# Side-chain changes in a minibinder for a Pyrobaculum HTH domain protein

The target is the HVO-0163 N-terminal HTH domain-containing protein from Pyrobaculum.

Target sequence: MTGASILHYLRTCPGPHFRELVRELSLPVGTAQYWVTKLLQTREIYVVDLAQRPRYFPSGLDEVTAAAIYVVREARLRPSVVRQLATYVSREALRRAVAYPCVQRDLVDVFMELFWQL

Starting binder, 70 residues: MLDKFAEFLLEEMEKHPDFTYEEAKKTLEIFLDLIIILGPSEEEKEKYREKFKKIVKILREKHKEIKENN

Computed backbone of the complex, before any changes:
Amino acid sequence: MTGASILHYLRTCPGPHFRELVRELSLPVGTAQYWVTKLLQTREIYVVDLAQRPRYFPSGLDEVTAAAIYVVREARLRPSVVRQLATYVSREALRRAVAYPCVQRDLVDVFMELFWQL
Amino acid sequence: MLDKFAEFLLEEMEKHPDFTYEEAKKTLEIFLDLIIILGPSEEEKEKYREKFKKIVKILREKHKEIKENN
Repeated sequence: MTGASILHYLRTCPGPHFRELVRELSLPVGTAQYWVTKLLQTREIYVVDLAQRPRYFPSGLDEVTAAAIYVVREARLRPSVVRQLATYVSREALRRAVAYPCVQRDLVDVFMELFWQL
Repeated sequence: MLDKFAEFLLEEMEKHPDFTYEEAKKTLEIFLDLIIILGPSEEEKEKYREKFKKIVKILREKHKEIKENN
């Protein structure tokens, strides 16, 4: 069922914006809008109004882990910047974040920087 | 929080000529988004957005200063 598929995707790849969600699940826009609205109404997901556009997270995901996932997903940045950003989330949250499938692509350098000093 | 991170960005721009204004601004946007995800009130979010705008101006002026000295 479409709603369950959206919720499952958000639980495995938290923090997509709406267009990303539509693309990754190959959904009609109207169908995706309906089910995202239903999941928001039932509080099975939440939305955060970020700098460019809203991003969606599964309910139950703590804010520190959500922030860590966002940082690692967006962190095609130089190592000193990634290290500085990482000081604002816990090391445990970063460890959880890099285990998400959506984070693993193109992230070897980020992973090495986050865990090098362990 | 934003002020301390802005100081870090200004230092990076000084140390690394290849660390551009556009990269610094994008990094600041990511940091603002991190703060917003951490769950501040709507009033605090607006305060952070206003401070972000002020810091962006400072980053732009730093970029101009670096270019003039090259």

All structures here are computed rather than measured, as is every judgment that a change strengthens, weakens or preserves binding.

## Binder positions 33, 37 and 38

Round 1 changes L to F at position 38, in helix 2 of the binder, where the leucine rests against target V64 and A67. The change is expected to lower affinity relative to the template, meaning the best design so far, here the starting binder. The variant cannot be placed reliably on the target. A rigid ring may fit this small patch less well than leucine.

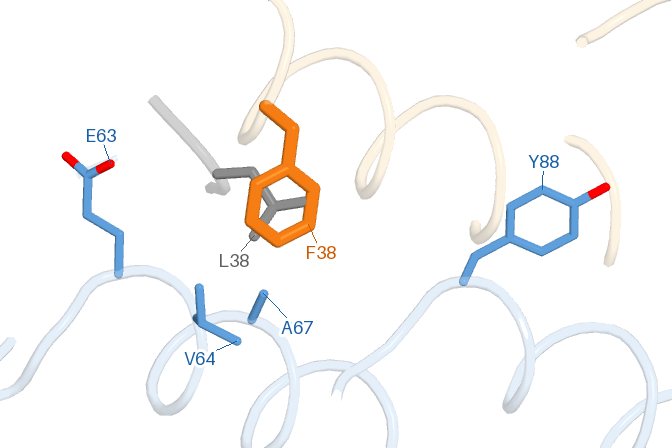
L to F at binder position 38 near target V64, A67 and Y88, with the old side chain gray, the new one orange and target residues blue. These views use one predicted model apiece and draw its polar contacts as dashes; the discussion ignores those that don't recur across predictions.

Round 2 changes D to A at position 33, also in helix 2. The aspartate touches target L50, A51 and Y70, hydrogen bonding to Y70 and the backbone of A51. The variant is expected to fall short of the template in binding. Its placement is uncertain, but a methyl side chain cannot form hydrogen bonds, which plausibly accounts for the loss.

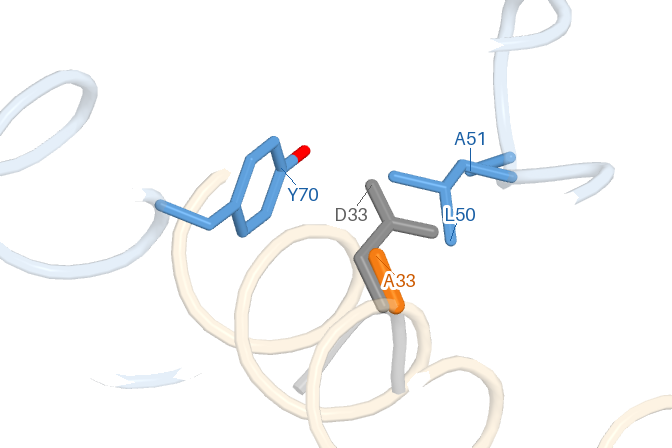
D to A at position 33 beside target L50, A51 and Y70, with the variant laid onto the earlier design's pose.

Round 3 replaces the same hydrogen-bonding residue, changing D to I at position 33. This is predicted to destabilize the complex severely, and no trustworthy binding mode emerges. Isoleucine also lacks a polar group, and its branched bulk may crowd the site.

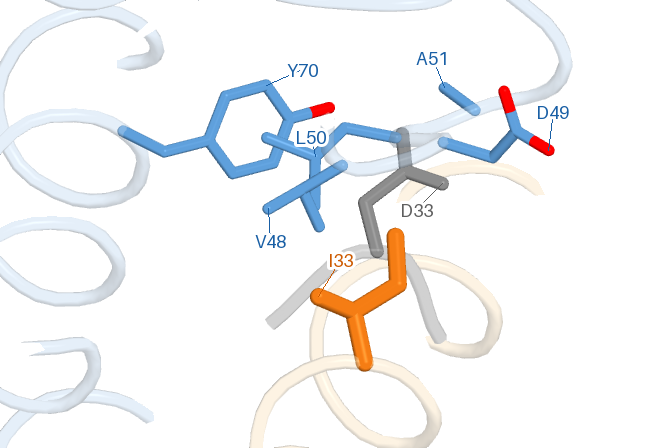
D to I at position 33, with target L50, A51 and Y70.

Round 4 changes D to E at position 33, again beside target A51 and Y70. The prediction counts this as a setback for binding, with the geometry unresolved. Since the charge is preserved, length is the likely problem: an extra methylene may carry the carboxylate past its partners.

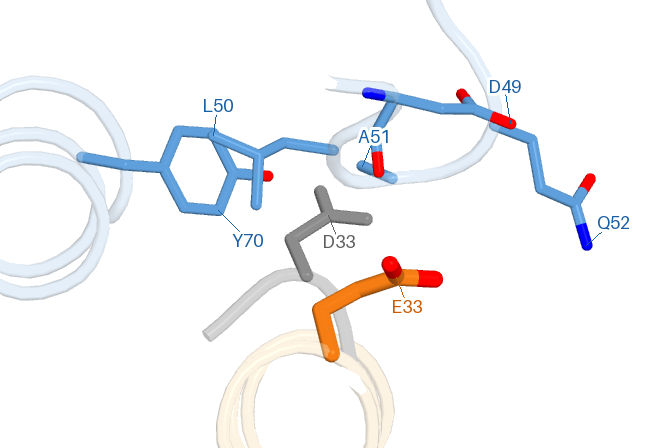
D to E at position 33, with target L50, A51, Q52 and Y70.

Round 5 combines D to E at position 33 with I to G at position 37. Beside the aspartate's polar contacts, the isoleucine fills a largely hydrophobic pocket of target L50, F57, A66, A67 and Y70. The pair is a large predicted loss for binding, and the complex cannot be modelled with confidence. Because glutamate alone costs less, glycine probably adds damage by emptying the pocket and loosening the helix.

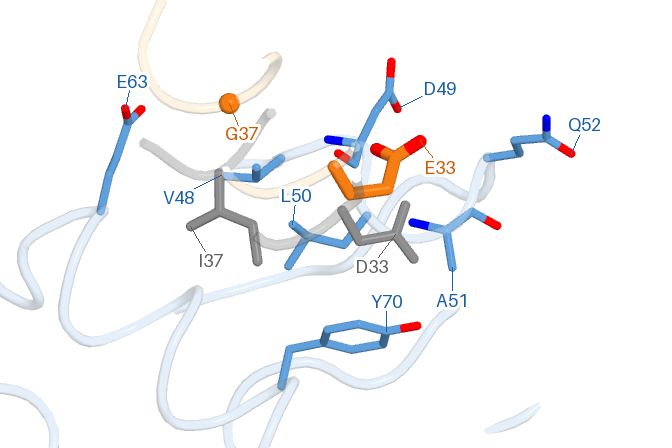
D to E at position 33 and I to G at position 37, with target V48, L50, A51 and Y70.

Round 6 changes L to Y at position 38, the leucine lying against target V64 and A67. This is expected to reduce affinity. Tyrosine keeps V64 but loses A67. Binder L34 exchanges target Y88 for V89, while binder I30 and I36 lose target E74 and L50, respectively. The ring appears to shift the helix, consistent with phenylalanine's poor showing.

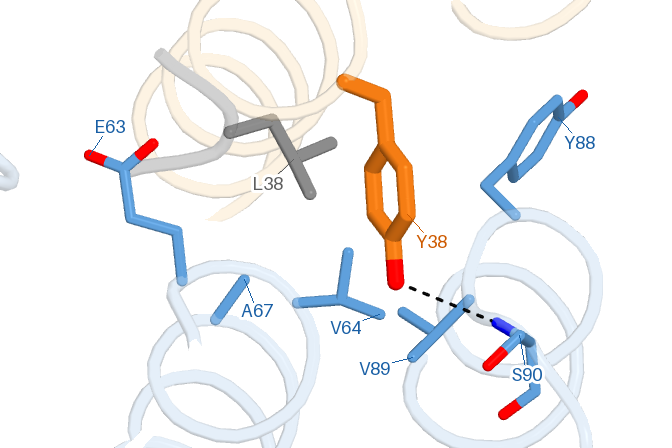
L to Y at position 38, with target V64, A67, Y88 and V89.

## Helix 2 and the preceding loop

Round 7 changes D to Y at position 18 and T to Y at position 27. The aspartate, in a loop, forms a salt bridge with target R78, and the threonine, in helix 2, touches target V81. The variant is expected to bind less well than the template. It has no dependable modelled position, and either the missing charge or the added bulk could be responsible.

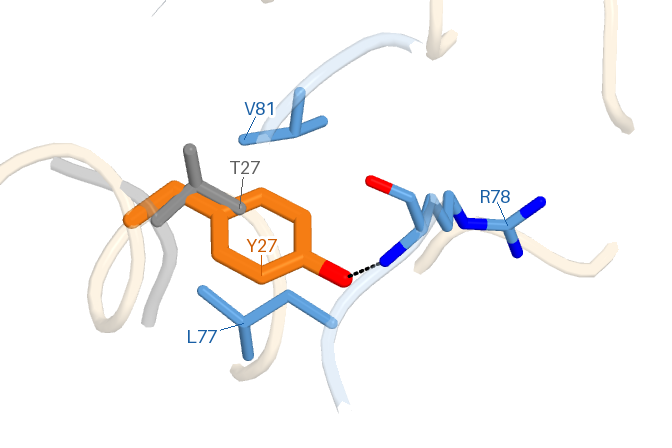
T to Y at position 27, with target L77, R78 and V81.

Round 8 changes I to L at position 37, in the pocket lined by target L50, F57, A66, A67 and Y70. The computed stability of the complex is about the same, and the template is retained. Leucine preserves these contacts and reaches target V48, while binder L34 gains target A67. The pocket seems to accept either branching pattern at this size.

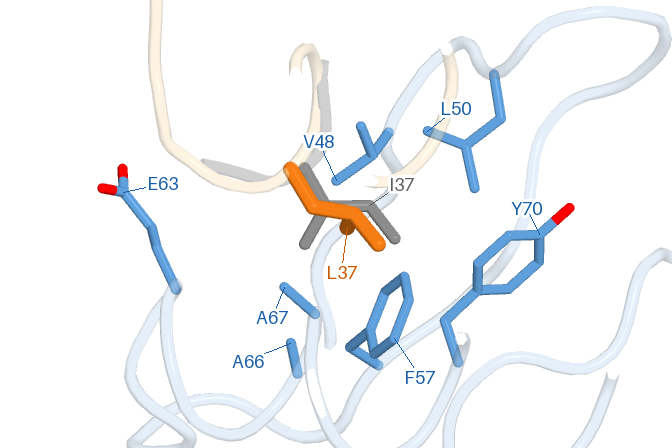
L replacing I at position 37, with target V48, L50, F57, A66, A67 and Y70.

Round 9 pairs I to E at position 36 with L to Y at position 38. The original residues contact target L50 and target V64 and A67, respectively. The prediction marks the pair as unfavorable for binding. Glutamate finds no lasting partner, while tyrosine touches target V64 and V89 and hydrogen bonds to the V64 backbone. Binder T27 and I30 gain target L85, but binder D33, L34 and I37 lose packing against Y70, Y88 and L50, respectively. Tyrosine is already unfavorable alone, so glutamate's share is unclear.

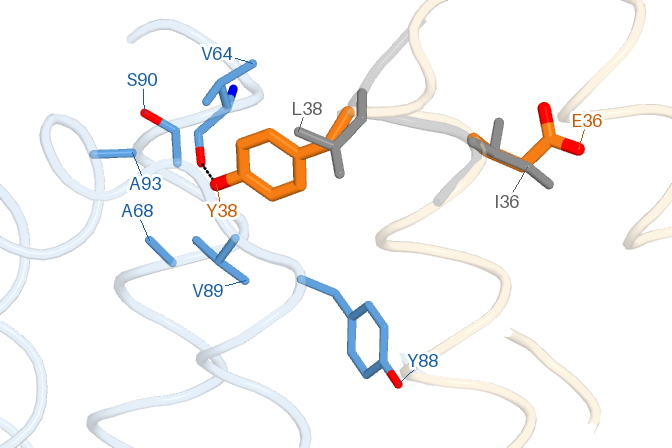
L to Y at position 38 and I to E at position 36, with target V64, Y88 and V89 and the old binder laid onto the new pose.

## The surface from target A67 to V89

Round 10 changes L to F at position 34 of helix 2, where leucine contacts target V71 and Y88. This is a large predicted gain for binding, and the variant becomes the template. Phenylalanine keeps those partners and adds target A67 and V89, while binder F5 gains target Y88. The ring probably fills hydrophobic space that leucine leaves open.

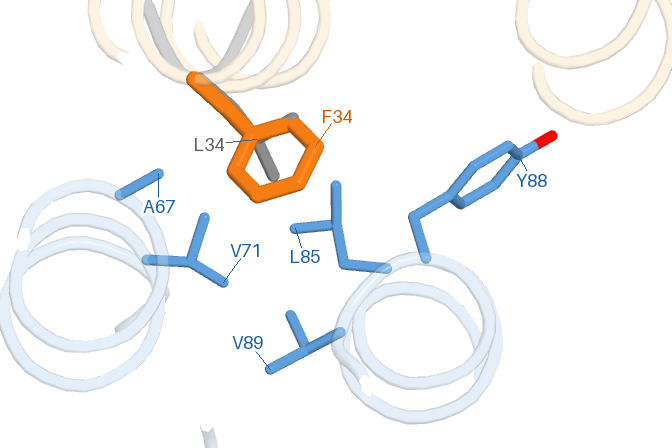
L to F at position 34, with target A67, V71, Y88 and V89.

Round 11 changes E to D at position 23 of helix 2, which in the new template forms a salt bridge with target R78. The change is expected to lower affinity sharply. Aspartate makes no persistent contact with the target, although binder H16 now touches R78. The shorter side chain apparently cannot reach the arginine.

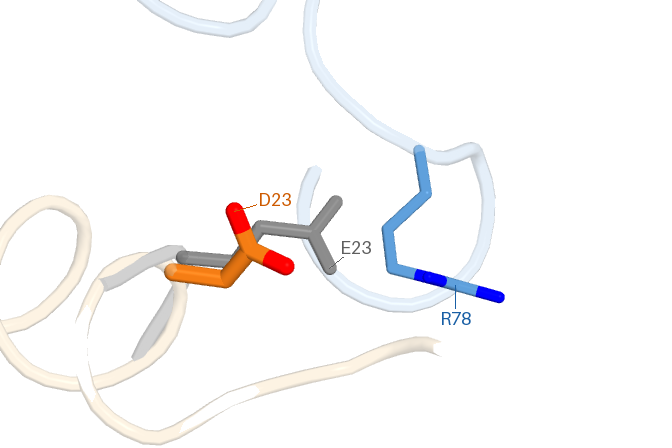
E to D at position 23, with target R78.

## The sites around target Y70 and R78

Round 12 changes D to N at position 33, the residue hydrogen bonded to target Y70 and the A51 backbone. The variant is expected to surpass the template in binding and replaces it, now carrying F34 and N33. Asparagine loses A51 but keeps its packing against L50 and Y70 and the bond to Y70. Binder K26 also gains target L77. Alongside the alanine, isoleucine and glutamate results, this suggests a need for a short polar group, with a neutral amide perhaps cheaper to bury than a carboxylate.

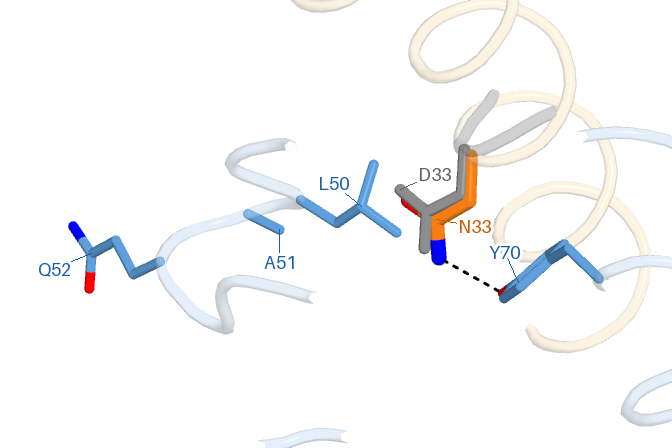
D to N at position 33, with target L50, A51 and Y70.

Round 13 changes I to H at position 30 of helix 2, where isoleucine lies against target E74 and L77. This is predicted to destabilize the complex greatly. Histidine keeps E74 and hydrogen bonds to target Y70, but both it and binder K26 lose L77. The new bond seemingly cannot repay the lost hydrophobic packing.

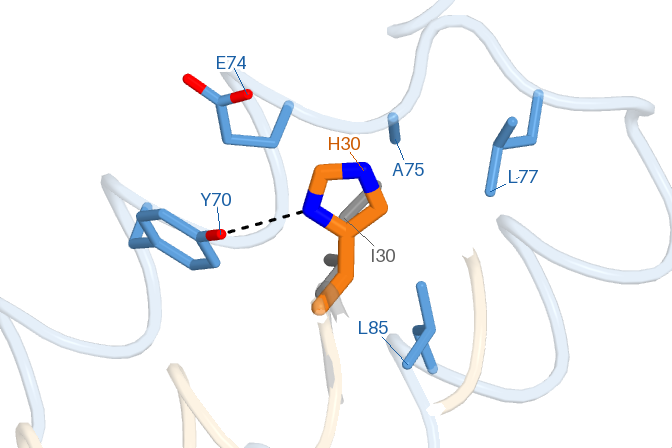
I to H at position 30, with target Y70, E74 and L77.

Round 14 changes F to W at position 19, a loop residue resting on target R78 and V81. The prediction rates this a step back for binding. Tryptophan keeps the same partners and binder F8 gains target S80, but binder F5 loses Y88 and binder K26 loses L77. The larger ring may nudge neighboring parts of the interface out of place.

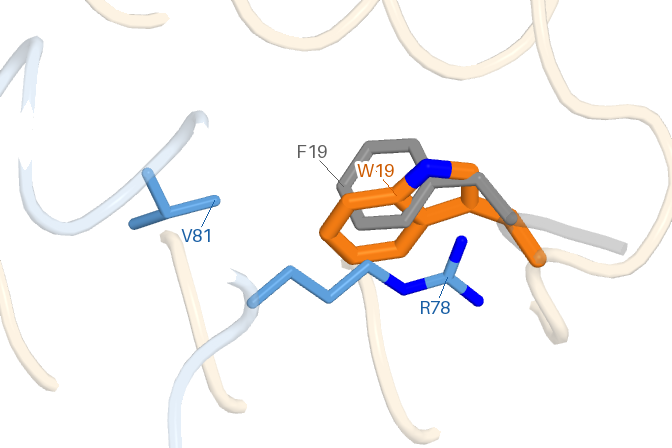
F to W at position 19, with target R78 and V81.

## The middle of helix 2

Round 15 changes I to V at position 30 and F to I at position 34. The isoleucine contacts target E74 and L77, and the phenylalanine contacts A67, V71, Y88 and V89. Together the changes are a large computed loss for binding. Valine touches only target Y70, the new isoleucine meets Y70, V71 and L85, and binder F5 loses Y88. Both side chains shrink, probably underfilling the interface, though their effects cannot be separated.

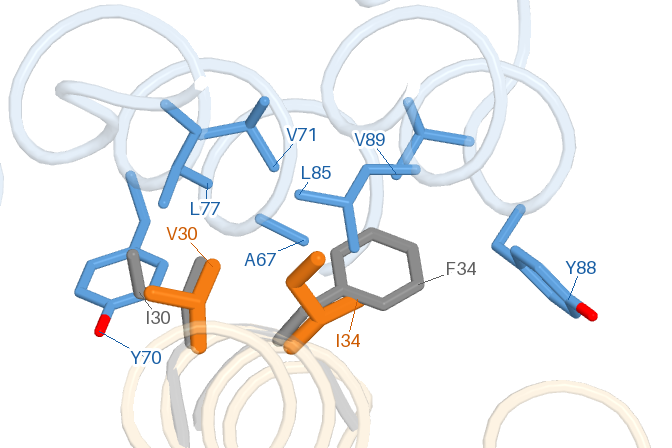
F to I at position 34 and I to V at position 30, with target Y70, V71, L77, L85 and Y88.

Round 16 changes T to S at position 27 and F to L at position 31. In this template, the threonine contacts target L77 and V81, and the phenylalanine contacts L85 and Y88. The pair is expected to raise affinity, and both changes are kept. Serine only grazes L77, V81 and L85, leucine retains L85 and Y88, and binder F8 gains target S80. The contacts do not clearly explain the gain, and neither change can be credited alone.

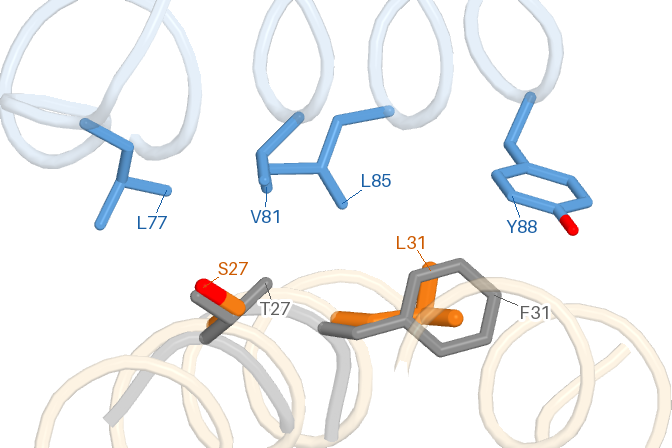
F to L at position 31 and T to S at position 27, with target L77, V81, L85 and Y88.

## What the target wants from a binder

The best design carries S27, L31, N33 and F34. It is predicted to bind far better than the starting binder, with a confidently modelled interface.

Final sequence: MLDKFAEFLLEEMEKHPDFTYEEAKKSLEILLNFIIILGPSEEEKEKYREKFKKIVKILREKHKEIKENN

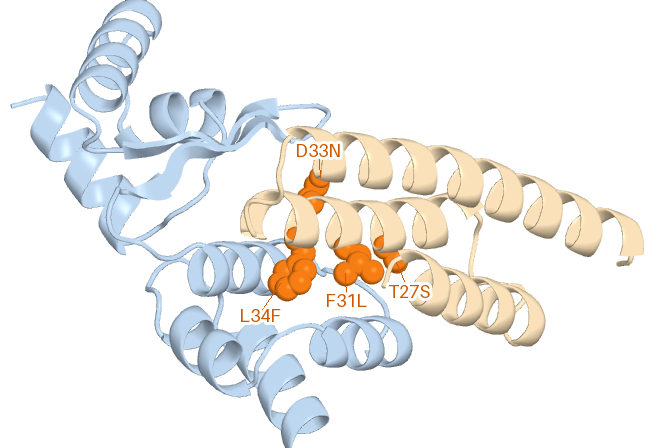
The whole final complex, with the target pale blue, the binder pale orange and side chains that differ from the start as orange spheres.

The predictions favor a hydrophobic face on binder helix 2, with each side chain sized to its site. Position 34 does best with phenylalanine against target A67, V71 and V89. Position 37 accepts isoleucine or leucine, position 30 favors isoleucine against target L77, and position 38 favors leucine. Serine at 27 and leucine at 31 are supported only as a pair. Binder F5 and F8 in helix 1 extend the packing across target V81, Q84, L85 and Y88, though neither is varied.

At polar sites, reach appears decisive. The predictions favor short, neutral asparagine at binder position 33 for target Y70, and the longer glutamate at 23 for target R78, which binder D18 and F19 also engage. They disfavor aromatic rings at 38, nonpolar or longer residues at 33, aspartate at 23, histidine at 30, tryptophan at 19, and shrinking 30 and 34 together. Glycine at 37 is probably also best avoided.